# Building a Minibinder Against a Thioesterase Domain: A Worked Example

## The starting design and how it sits

The target is a thioesterase domain-containing protein from Gammaproteobacteria. Thioesterases as a class hydrolyse thioester bonds.

Target sequence: MTSIWKQNTNLAKLNNHRSAGLGDMLDIKIVGRGVNWLLAEMPIAAKHKQPFGIVHGGATAALAETVASVAGWLCVDVKTQAAVGLELNINHLRAVTRGVLTAKATAIHIGRLTQVWQIDIYNLEFKQVSTARLTITVTAKLRDRN

The binder is a helical minibinder of 76 residues.

Starting binder sequence: MNEFEELEALAKKTKDGKEEDKKAFFDALLELAKDNGMKAVHPIFIALFDVFDAEAIEKGYKDYSAELEKELEKRK

Structure prediction before any mutation:
């Protein structure tokens, strides 16, 4: 059975490649990869919270988008293709105030032009915090000129 | 193969109910916890949601974590 992953990289390199963006600012780390899924963690700090002290839905959405976008990027040939987020929908099912959020992105469809990822986010008690779906569009890169 | 794939395979074998297979999974978790702390155990059980239902995950995490903590405290 052919792997969906087109890039052979380790988790340390994945996290280092993203060391200067929104994911890093939110302390999002990729912590695991399986045959068709990717895991990320986001430890909760004051910067993730809305004024009433619960985690902002936007921070949770950024976690969902990040893990699925990295997973989608791992499924394309970066020399010829780009993976670009097209649509994210997310439902927030449980308020969280502390601990760590863990997001699991699971491949629903990995096609030539389109990918669909399911994202489920859990708290430390294994209760579901959010559920999301990300559609990724796969585009061709223009060949570089010398 | 990454450490999650190996741990997932060991976890699946525990479904046979054999003590030797439960011990193999426990020993792998113990090595992970020795190297990385108990915090590294939680994401393993999140990954197992595609193998076990939520009730089994919650009970398994509670039971394995309790035994892991006992074994880690014997370390001198």
């Amino acid at each position: 059975m052919t792997s969906i992953w087109k890039q052979n990289t380790n988790l340390a390199k994945l996290n280092n490649h993203r060391s200067a963006g929104l994911g890093d600012m939110l302390d999002i780390k990729i912590v695991g990869r399986g045959v068709n899924w990717l895991l990320a963690e986001m430890p909760i700090a004051a910067k993730h919270k809305q004024p009433f002290g619960i985690v902002h839905g936007g921070a949770t959405a950024a976690l969902a988008e990040t893990v699925a976008s990295v997973a989608g990027w791992l499924c394309v040939d970066v020399k010829t293709q780009a993976a670009v987020g097209l649509e994210l929908n997310i439902n927030h099912l449980r308020a969280v105030t502390r601990g760590v959020l863990t997001a699991k992105a699971t491949a629903i469809h990995i096609g030539r032009l389109t990918q669909v990822w399911q994202i489920d986010i859990y708290n430390l008690e294994f209760k579901q915090v959010s559920t999301a779906r990300l559609t990724i569009t796969v585009t061709a890169k223009l060949r570089d000129r010398n | 193969m990454n450490e999650f794939e190996e741990l997932e395979a060991l976890a699946k074998k525990t479904k046979d109910g054999k003590e030797e297979d439960k011990k193999a999974f426990f020993d792998a978790l113990l090595e992970l916890a020795k190297d990385n702390g108990m915090k590294a155990v939680h994401p393993i059980f999140i990954a197992l949601f595609d193998v076990f239902d939520a009730e089994a995950i919650e009970k398994g995490y509670k039971d394995y974590s309790a035994e892991l903590e006992k074994e880690l405290e014997k370390r001198k």

Both the structures and the direction of every binding change described here were computed; none has been confirmed by measurement.

The starting design met the target in three places. Near its N-terminus, the side chain of Asn2 hydrogen-bonded to the backbone of the target's Arg33, while Phe4 lay against a patch formed by the target's Val31, Gly32, Trp37 and Leu39. In the middle, helix 3 supplied His42, Phe45, Ile46 and Phe49, which gathered around the target's Phe126 and its neighbours. On the same helix, Ala47 touched Trp37 and used its backbone to hydrogen-bond with Lys104, and Asp50 formed a salt bridge with that lysine. Helix 4 closed over Phe126 with Ile57, Glu58 and Tyr61, and Glu58 also paired with the target's Lys127.

In each trial, mutations were made to the best design so far, called the reference. At the outset, the reference was the starting design.

## Trial 1: F45A and F49Y

Two helix 3 phenylalanines changed: Phe45 to alanine and Phe49 to tyrosine. Together the mutations were predicted to diminish binding strongly, and the reference stayed as it was. In the reference, both rings rested on the target's Phe126, and Phe49 also touched Tyr122. The altered binder could not be placed reliably, so its new contacts cannot be read. One plausible reason is that alanine is too small to replace the aromatic surface of Phe45.

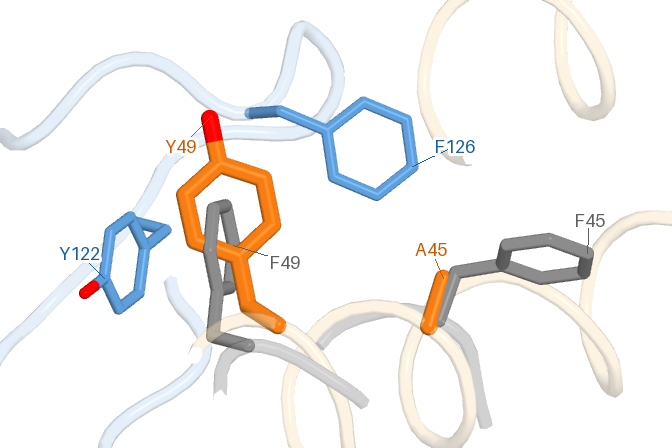
Close-up of F45A and F49Y near the target's Tyr122 and Phe126, with the old side chains gray, the new ones orange and the target's residues blue. The close-ups each come from a single predicted structure, whose polar contacts are dashed; the discussion ignores those that don't recur across predictions.

## Trial 2: F4V, H42A and I46M

This trial combined F4V in helix 1 with H42A and I46M in helix 3. A large loss of binding was predicted, and the mutations were dropped. Phe4 had covered the Trp37 patch, the His42 side chain had hydrogen-bonded to the backbone of the target's Asn123 and Leu124, and Ile46 had sat against Thr102, Tyr122 and Phe126. Again the model gave no dependable placement. Alanine's inability to replace the hydrogen bonds of His42 may have contributed, but the three effects cannot be separated.

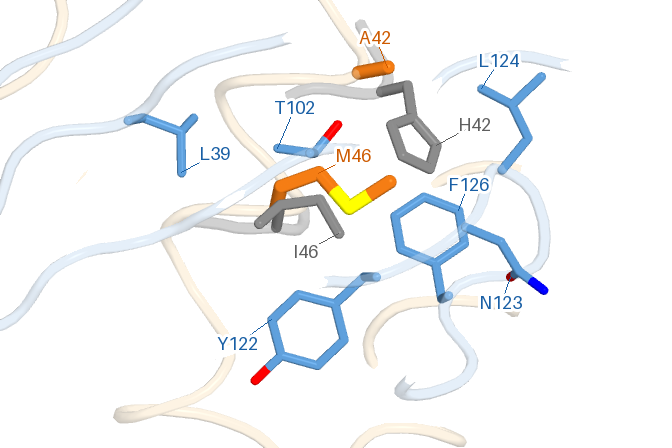
Close-up of H42A and I46M, with the target's Leu39, Thr102, Tyr122, Asn123, Leu124 and Phe126.

## Trial 3: D50E and E58L

Asp50 in helix 3 became glutamate, and Glu58 in helix 4 became leucine. The pair was predicted to diminish binding, and the reference was retained. Glu50 kept the salt bridge to the target's Lys104, and Glu5 of the binder gained a contact with Val35. Leu58 still lay on Phe126 but no longer paired with Lys127. The likeliest reason is that an uncharged leucine cannot satisfy that lysine.

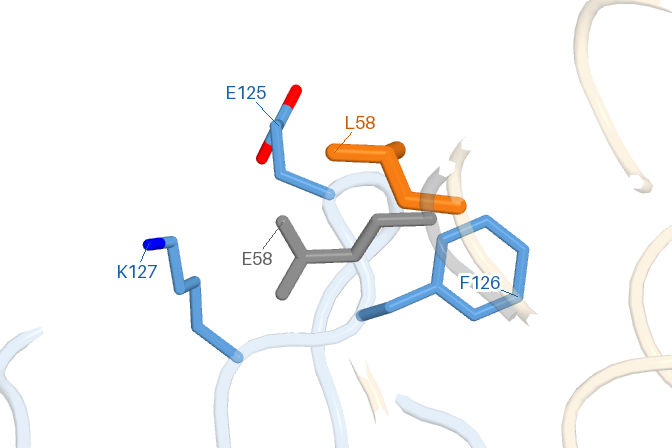
Close-up of E58L beside the target's Glu125, Phe126 and Lys127.

## Trial 4: A28G, K39R and P43A

Here A28G in helix 2 was joined by K39R and P43A in helix 3. The combination was predicted to boost binding and became the new reference. Residue 28 had no steady contact with the target before or after. At 43, proline and alanine alike made only slight contact with Val31, Leu39 and Glu41. Arg39, however, now reached the target's Glu41, which Lys39 had not steadily done, even as Phe4 gave up its contacts with Val31 and Leu39. The new meeting of opposite charges may have helped, though no single mutation can be credited.

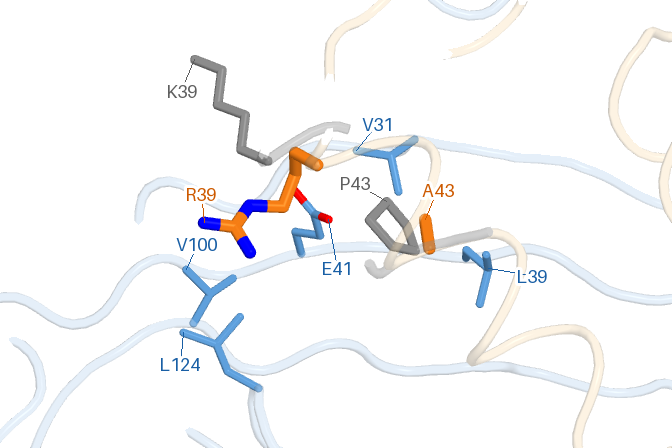
Close-up of K39R and P43A, with the target's Val31, Leu39, Glu41, Val100 and Leu124.

## Trial 5: N2Y, R39Q and Y61F

The mutations were N2Y near the N-terminus, R39Q in helix 3 and Y61F in helix 4. Predicted binding was essentially unchanged, so the reference remained in place. The side-chain hydrogen bond from Asn2 to Arg33 gave way to one between the two backbones. Gln39 still touched the target's Glu41 and hydrogen-bonded to it, and Phe61 stayed on Phe126. Glu3 and Phe4 of the binder also gained polar contacts with Arg33. The flat result probably reflects how well these substitutes preserved the interface.

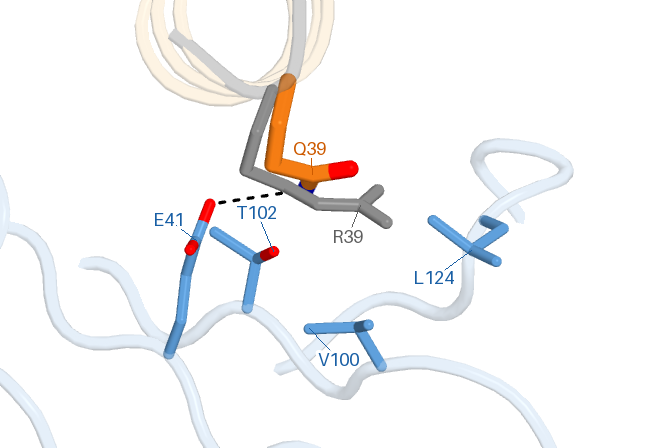
Close-up of R39Q near the target's Glu41, Val100, Thr102 and Leu124.

## Trial 6: F4W and I57F

Phe4 became tryptophan and Ile57, in helix 4, became phenylalanine. Binding was predicted to diminish sharply, and neither mutation was carried forward. Trp4 touched more of the target than Phe4 had, adding Val31 and Arg33 to Gly32 and Trp37, while Phe57 kept its place on Phe126. The visible loss was the salt bridge between Glu58 and the target's Lys127. That alone hardly explains so large a drop; the extra bulk of the new side chains may have strained the fit.

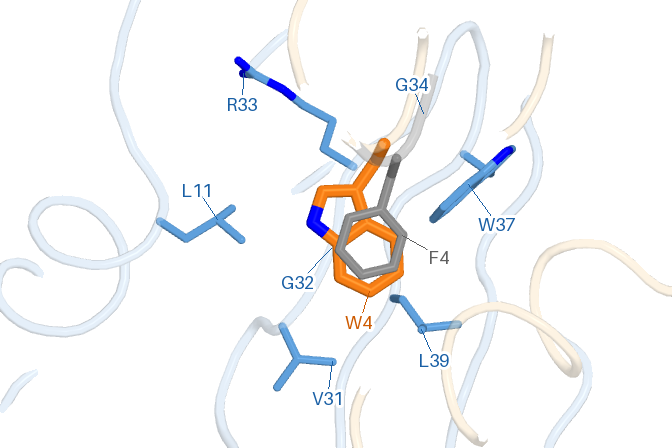
Close-up of F4W, with the target's Leu11, Val31, Gly32, Arg33, Gly34, Trp37 and Leu39.

## Trial 7: N2E and Y61M

Asn2 became glutamate and Tyr61 became methionine. Together they were predicted to diminish binding, and the reference held. Glu2 contacted the target's Leu11 and kept only a backbone-to-backbone hydrogen bond with Arg33. Met61 remained against Phe126, and the binder's Ile44 gained contact with Trp37. Methionine's lack of an aromatic ring to set against Phe126 may have mattered, but N2E could equally be responsible.

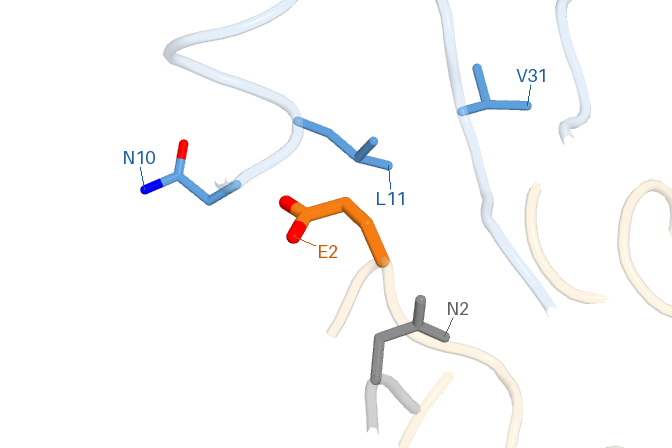
Close-up of N2E near the target's Asn10, Leu11 and Val31, with the old binder laid onto the new pose.

## Trial 8: A43V and E58L

Ala43 in helix 3 became valine, and E58L appeared again in helix 4. The predicted effect was to diminish binding greatly, so the reference did not change. Val43 pressed more firmly on the target's Val31 and Leu39, but Arg39 lost its contact with Glu41. Leu58 kept Phe126 and lost the salt bridge to Lys127. The missing negative charge at 58 probably contributed, while the share due to valine is unknown.

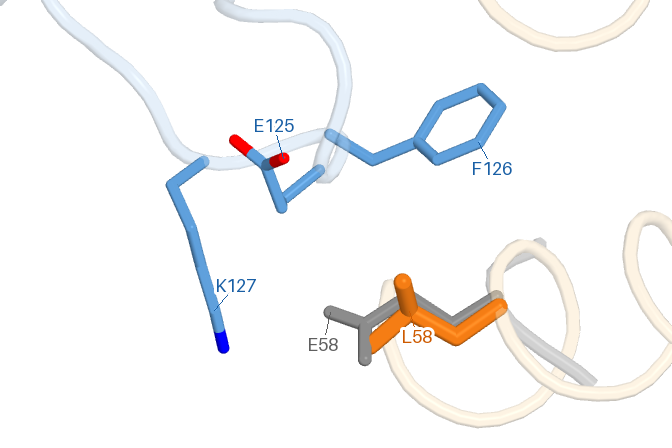
Close-up of E58L in a later reference, with the target's Glu125, Phe126 and Lys127.

## Trial 9: A47I, I57L and E58D

A47I in helix 3 was combined with I57L and E58D in helix 4. The set was predicted to diminish binding by a wide margin and was set aside. Ile47 touched the target's Trp37 and Leu39, but the backbone hydrogen bond from position 47 to Lys104 disappeared, as did the one between Glu8 and Trp37. Leu57 and Asp58 met Phe126 only weakly, and the Lys127 salt bridge was gone. Isoleucine's bulk may have kept helix 3 from sitting as closely as before.

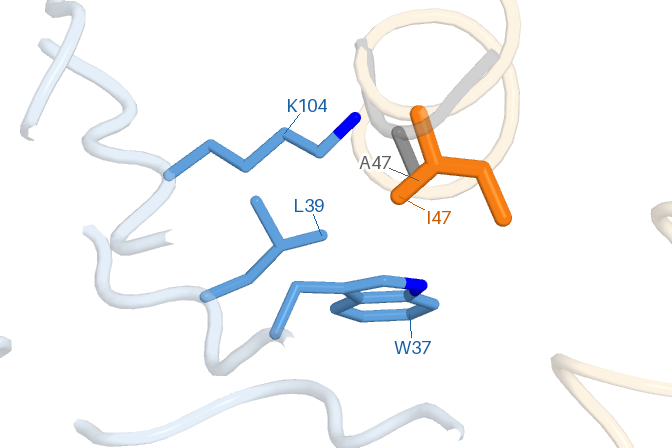
Close-up of A47I, with the target's Trp37, Leu39 and Lys104.

## Trial 10: A47S, D50V and Y61F

Ala47 became serine, Asp50 became valine and Tyr61 became phenylalanine. A severe loss of binding was predicted, leaving the reference untouched. Ser47 kept both the contact with Trp37 and the backbone hydrogen bond to the target's Lys104, and Phe61 stayed on Phe126. Val50 hardly met Lys104, and the hydrogen bond between Glu8 and Trp37 was lost. The likeliest cause is that valine has no charge to offer the lysine.

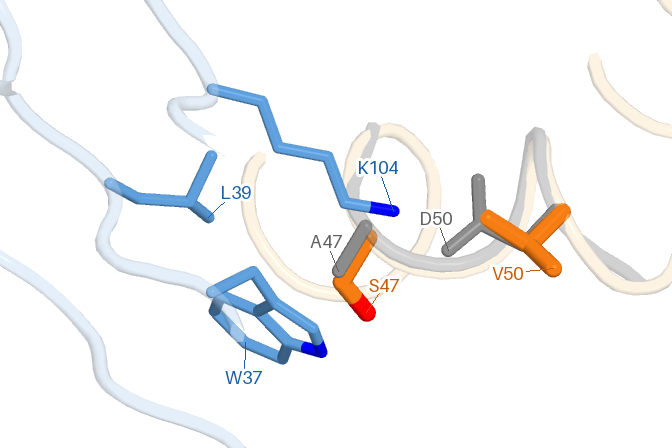
Close-up of A47S and D50V around the target's Trp37, Leu39 and Lys104.

## Trial 11: A47Y and E58L

Tyrosine replaced Ala47, and leucine replaced Glu58. The pair was predicted to diminish binding strongly and was not adopted. The model could not settle on a trustworthy arrangement, so the fate of the contacts with Trp37, Lys104, Phe126 and Lys127 is unknown. A side chain as large as tyrosine may simply not fit where alanine had lain close to the target.

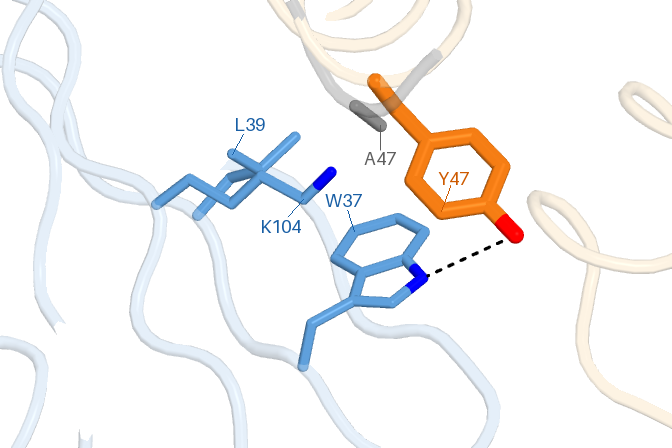
Close-up of A47Y, with the target's Trp37, Leu39 and Lys104.

## Trial 12: F45N, A47V and Y61F

This trial brought together F45N and A47V in helix 3 and Y61F in helix 4. Binding was predicted to fall heavily, and the reference stood. Asn45 and Phe61 both still touched the target's Phe126, and Val47 still touched Trp37. Yet the backbone hydrogen bond from 47 to Lys104 was lost, along with the one between Glu8 and Trp37 and the contact of Phe4 with Gly32. Valine's added bulk may have disturbed this close approach, although the polar Asn45 could also have cost binding.

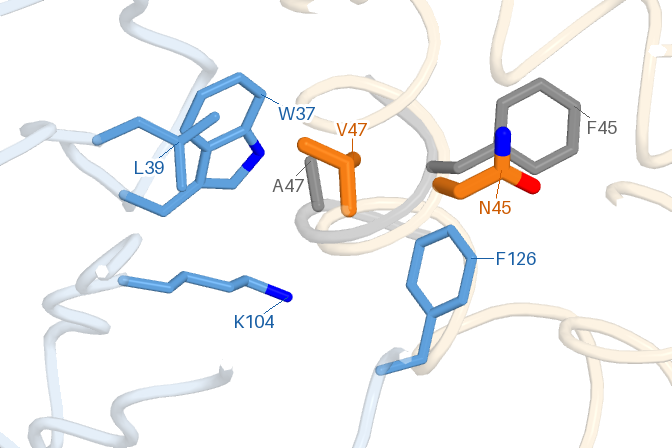
Close-up of F45N and A47V, with the target's Trp37, Leu39, Lys104 and Phe126.

## Trial 13: A47G and Y61F

Ala47 became glycine and Tyr61 became phenylalanine. The two were predicted to boost binding, and they were carried into a new reference. Gly47 gave up the contact with the target's Trp37 but kept its backbone hydrogen bond to Lys104. Around it, Phe4 regained Leu39, Ile44 met Trp37, and the Glu8 side chain hydrogen-bonded to the backbone of Val35. Phe61 remained on Phe126. Removing the side chain at 47 may have let its neighbours settle closer, though Y61F came along with it.

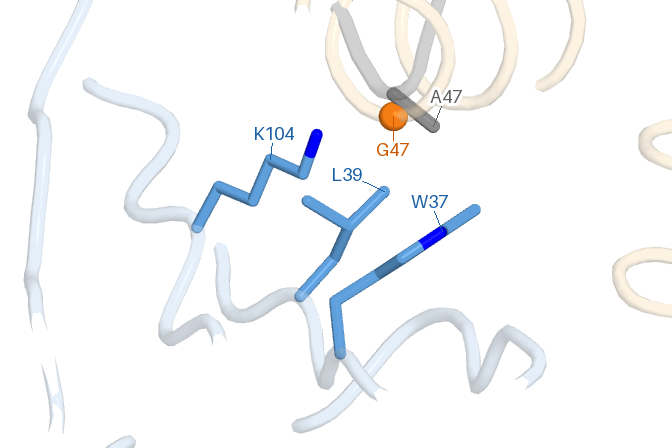
Close-up of A47G beside the target's Trp37, Leu39 and Lys104.

## Trial 14: F4L, E8D and A43T

F4L and E8D in helix 1 were paired with A43T in helix 3. Together they were predicted to diminish binding markedly, and the reference was kept. Asp8 preserved the hydrogen bonds of Glu8, and Thr43 gained one to the target's Glu41. Leu4, however, held only Gly32, losing Trp37 and Leu39, and the side-chain hydrogen bond from Asn2 to Arg33 vanished. Leucine, smaller and without a ring, probably covers the Trp37 patch poorly.

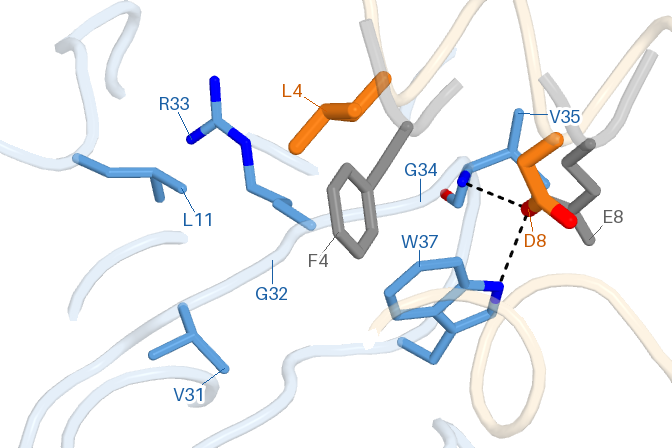
Close-up of F4L and E8D, with the target's Leu11, Val31, Gly32, Arg33, Gly34, Val35 and Trp37.

## Trial 15: N36K and I44M

Asn36 in helix 2 became lysine, and Ile44 in helix 3 became methionine. The change was predicted to boost binding and was adopted as the reference. The contacts do not explain why: residue 36 made no steady contact in either form, position 44 lay on the target's Trp37 throughout, and Glu8 even lost its hydrogen bond to Val35. Methionine's flexible side chain may suit the tryptophan better, but that is only a possibility.

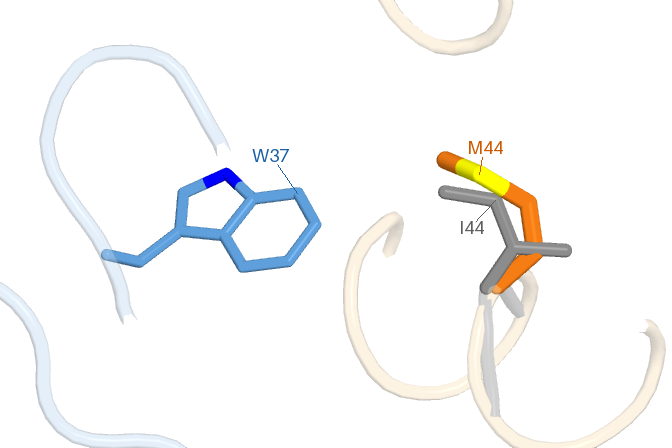
Close-up of I44M against the target's Trp37.

## Trial 16: F4Y, R39F and F49W

Phe4 became tyrosine, Arg39 became phenylalanine and Phe49 became tryptophan. The trio was predicted to diminish binding substantially, and the reference was left unchanged. Tyr4 gained a hydrogen bond to the backbone of the target's Val31 but lost Leu39. Trp49 kept Tyr122 and Phe126. Phe39 turned to Val100 and Leu124, abandoning the salt bridge with Glu41. Phenylalanine's inability to make a polar partnership with that glutamate is a reasonable explanation.

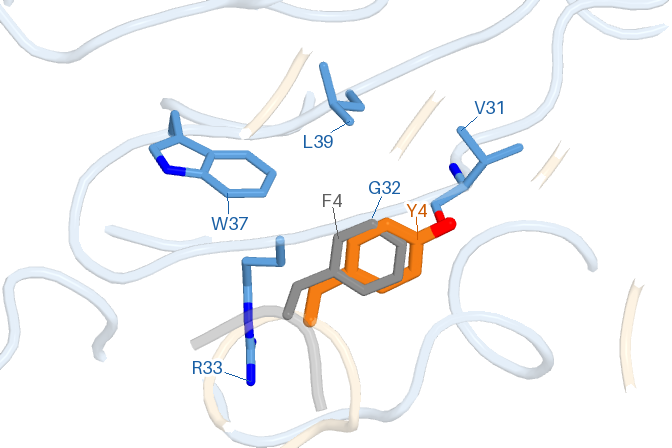
Close-up of F4Y, with the target's Val31, Gly32, Arg33, Trp37 and Leu39.

## The final design

The best design was the reference set in Trial 15. It carries A28G, N36K, K39R, P43A, I44M, A47G and Y61F, and its predicted binding is far stronger than that of the starting design.

Final binder sequence: MNEFEELEALAKKTKDGKEEDKKAFFDGLLELAKDKGMRAVHAMFIGLFDVFDAEAIEKGFKDYSAELEKELEKRK

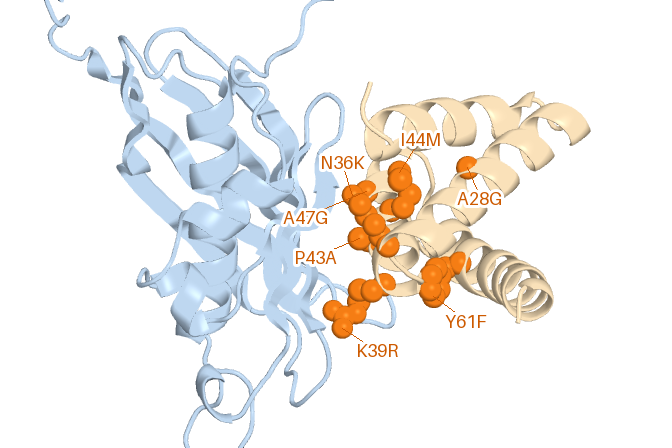
The whole final complex, with the target pale blue, the binder pale orange and the side chains that differ from the start shown as orange spheres.

## What this target wants from a binder

The predictions favor an aromatic cluster over the target's Phe126. Phe45 and Phe49 belong there, backed by Ile46 and Ile57, and position 61 accepts tyrosine or phenylalanine. Every trial that altered 45, 46, 49 or 57 lost predicted binding, always with other mutations present.

At position 4, phenylalanine suits the patch around Trp37 and Leu39. Valine, leucine, tryptophan and tyrosine all appeared in strongly weakened combinations. Methionine at 44 is a promising neighbour.

Position 47 should stay very small. Glycine was favored, while valine, isoleucine and tyrosine accompanied large losses; serine's own effect remains hidden behind D50V.

Charges should answer charges. An acid at 50 faces Lys104, glutamate at 58 faces Lys127, and arginine at 39 faces Glu41, where glutamine also seemed tolerable. Greasy replacements at these three positions are best avoided. His42 and Asn2 add hydrogen bonds to the target's backbone, though Asn2 looks more replaceable. Alanine at 43 is the safer choice, since valine and threonine occurred only in weakened designs.

Because most mutations were made in groups, these are preferences to test one at a time, not settled rules.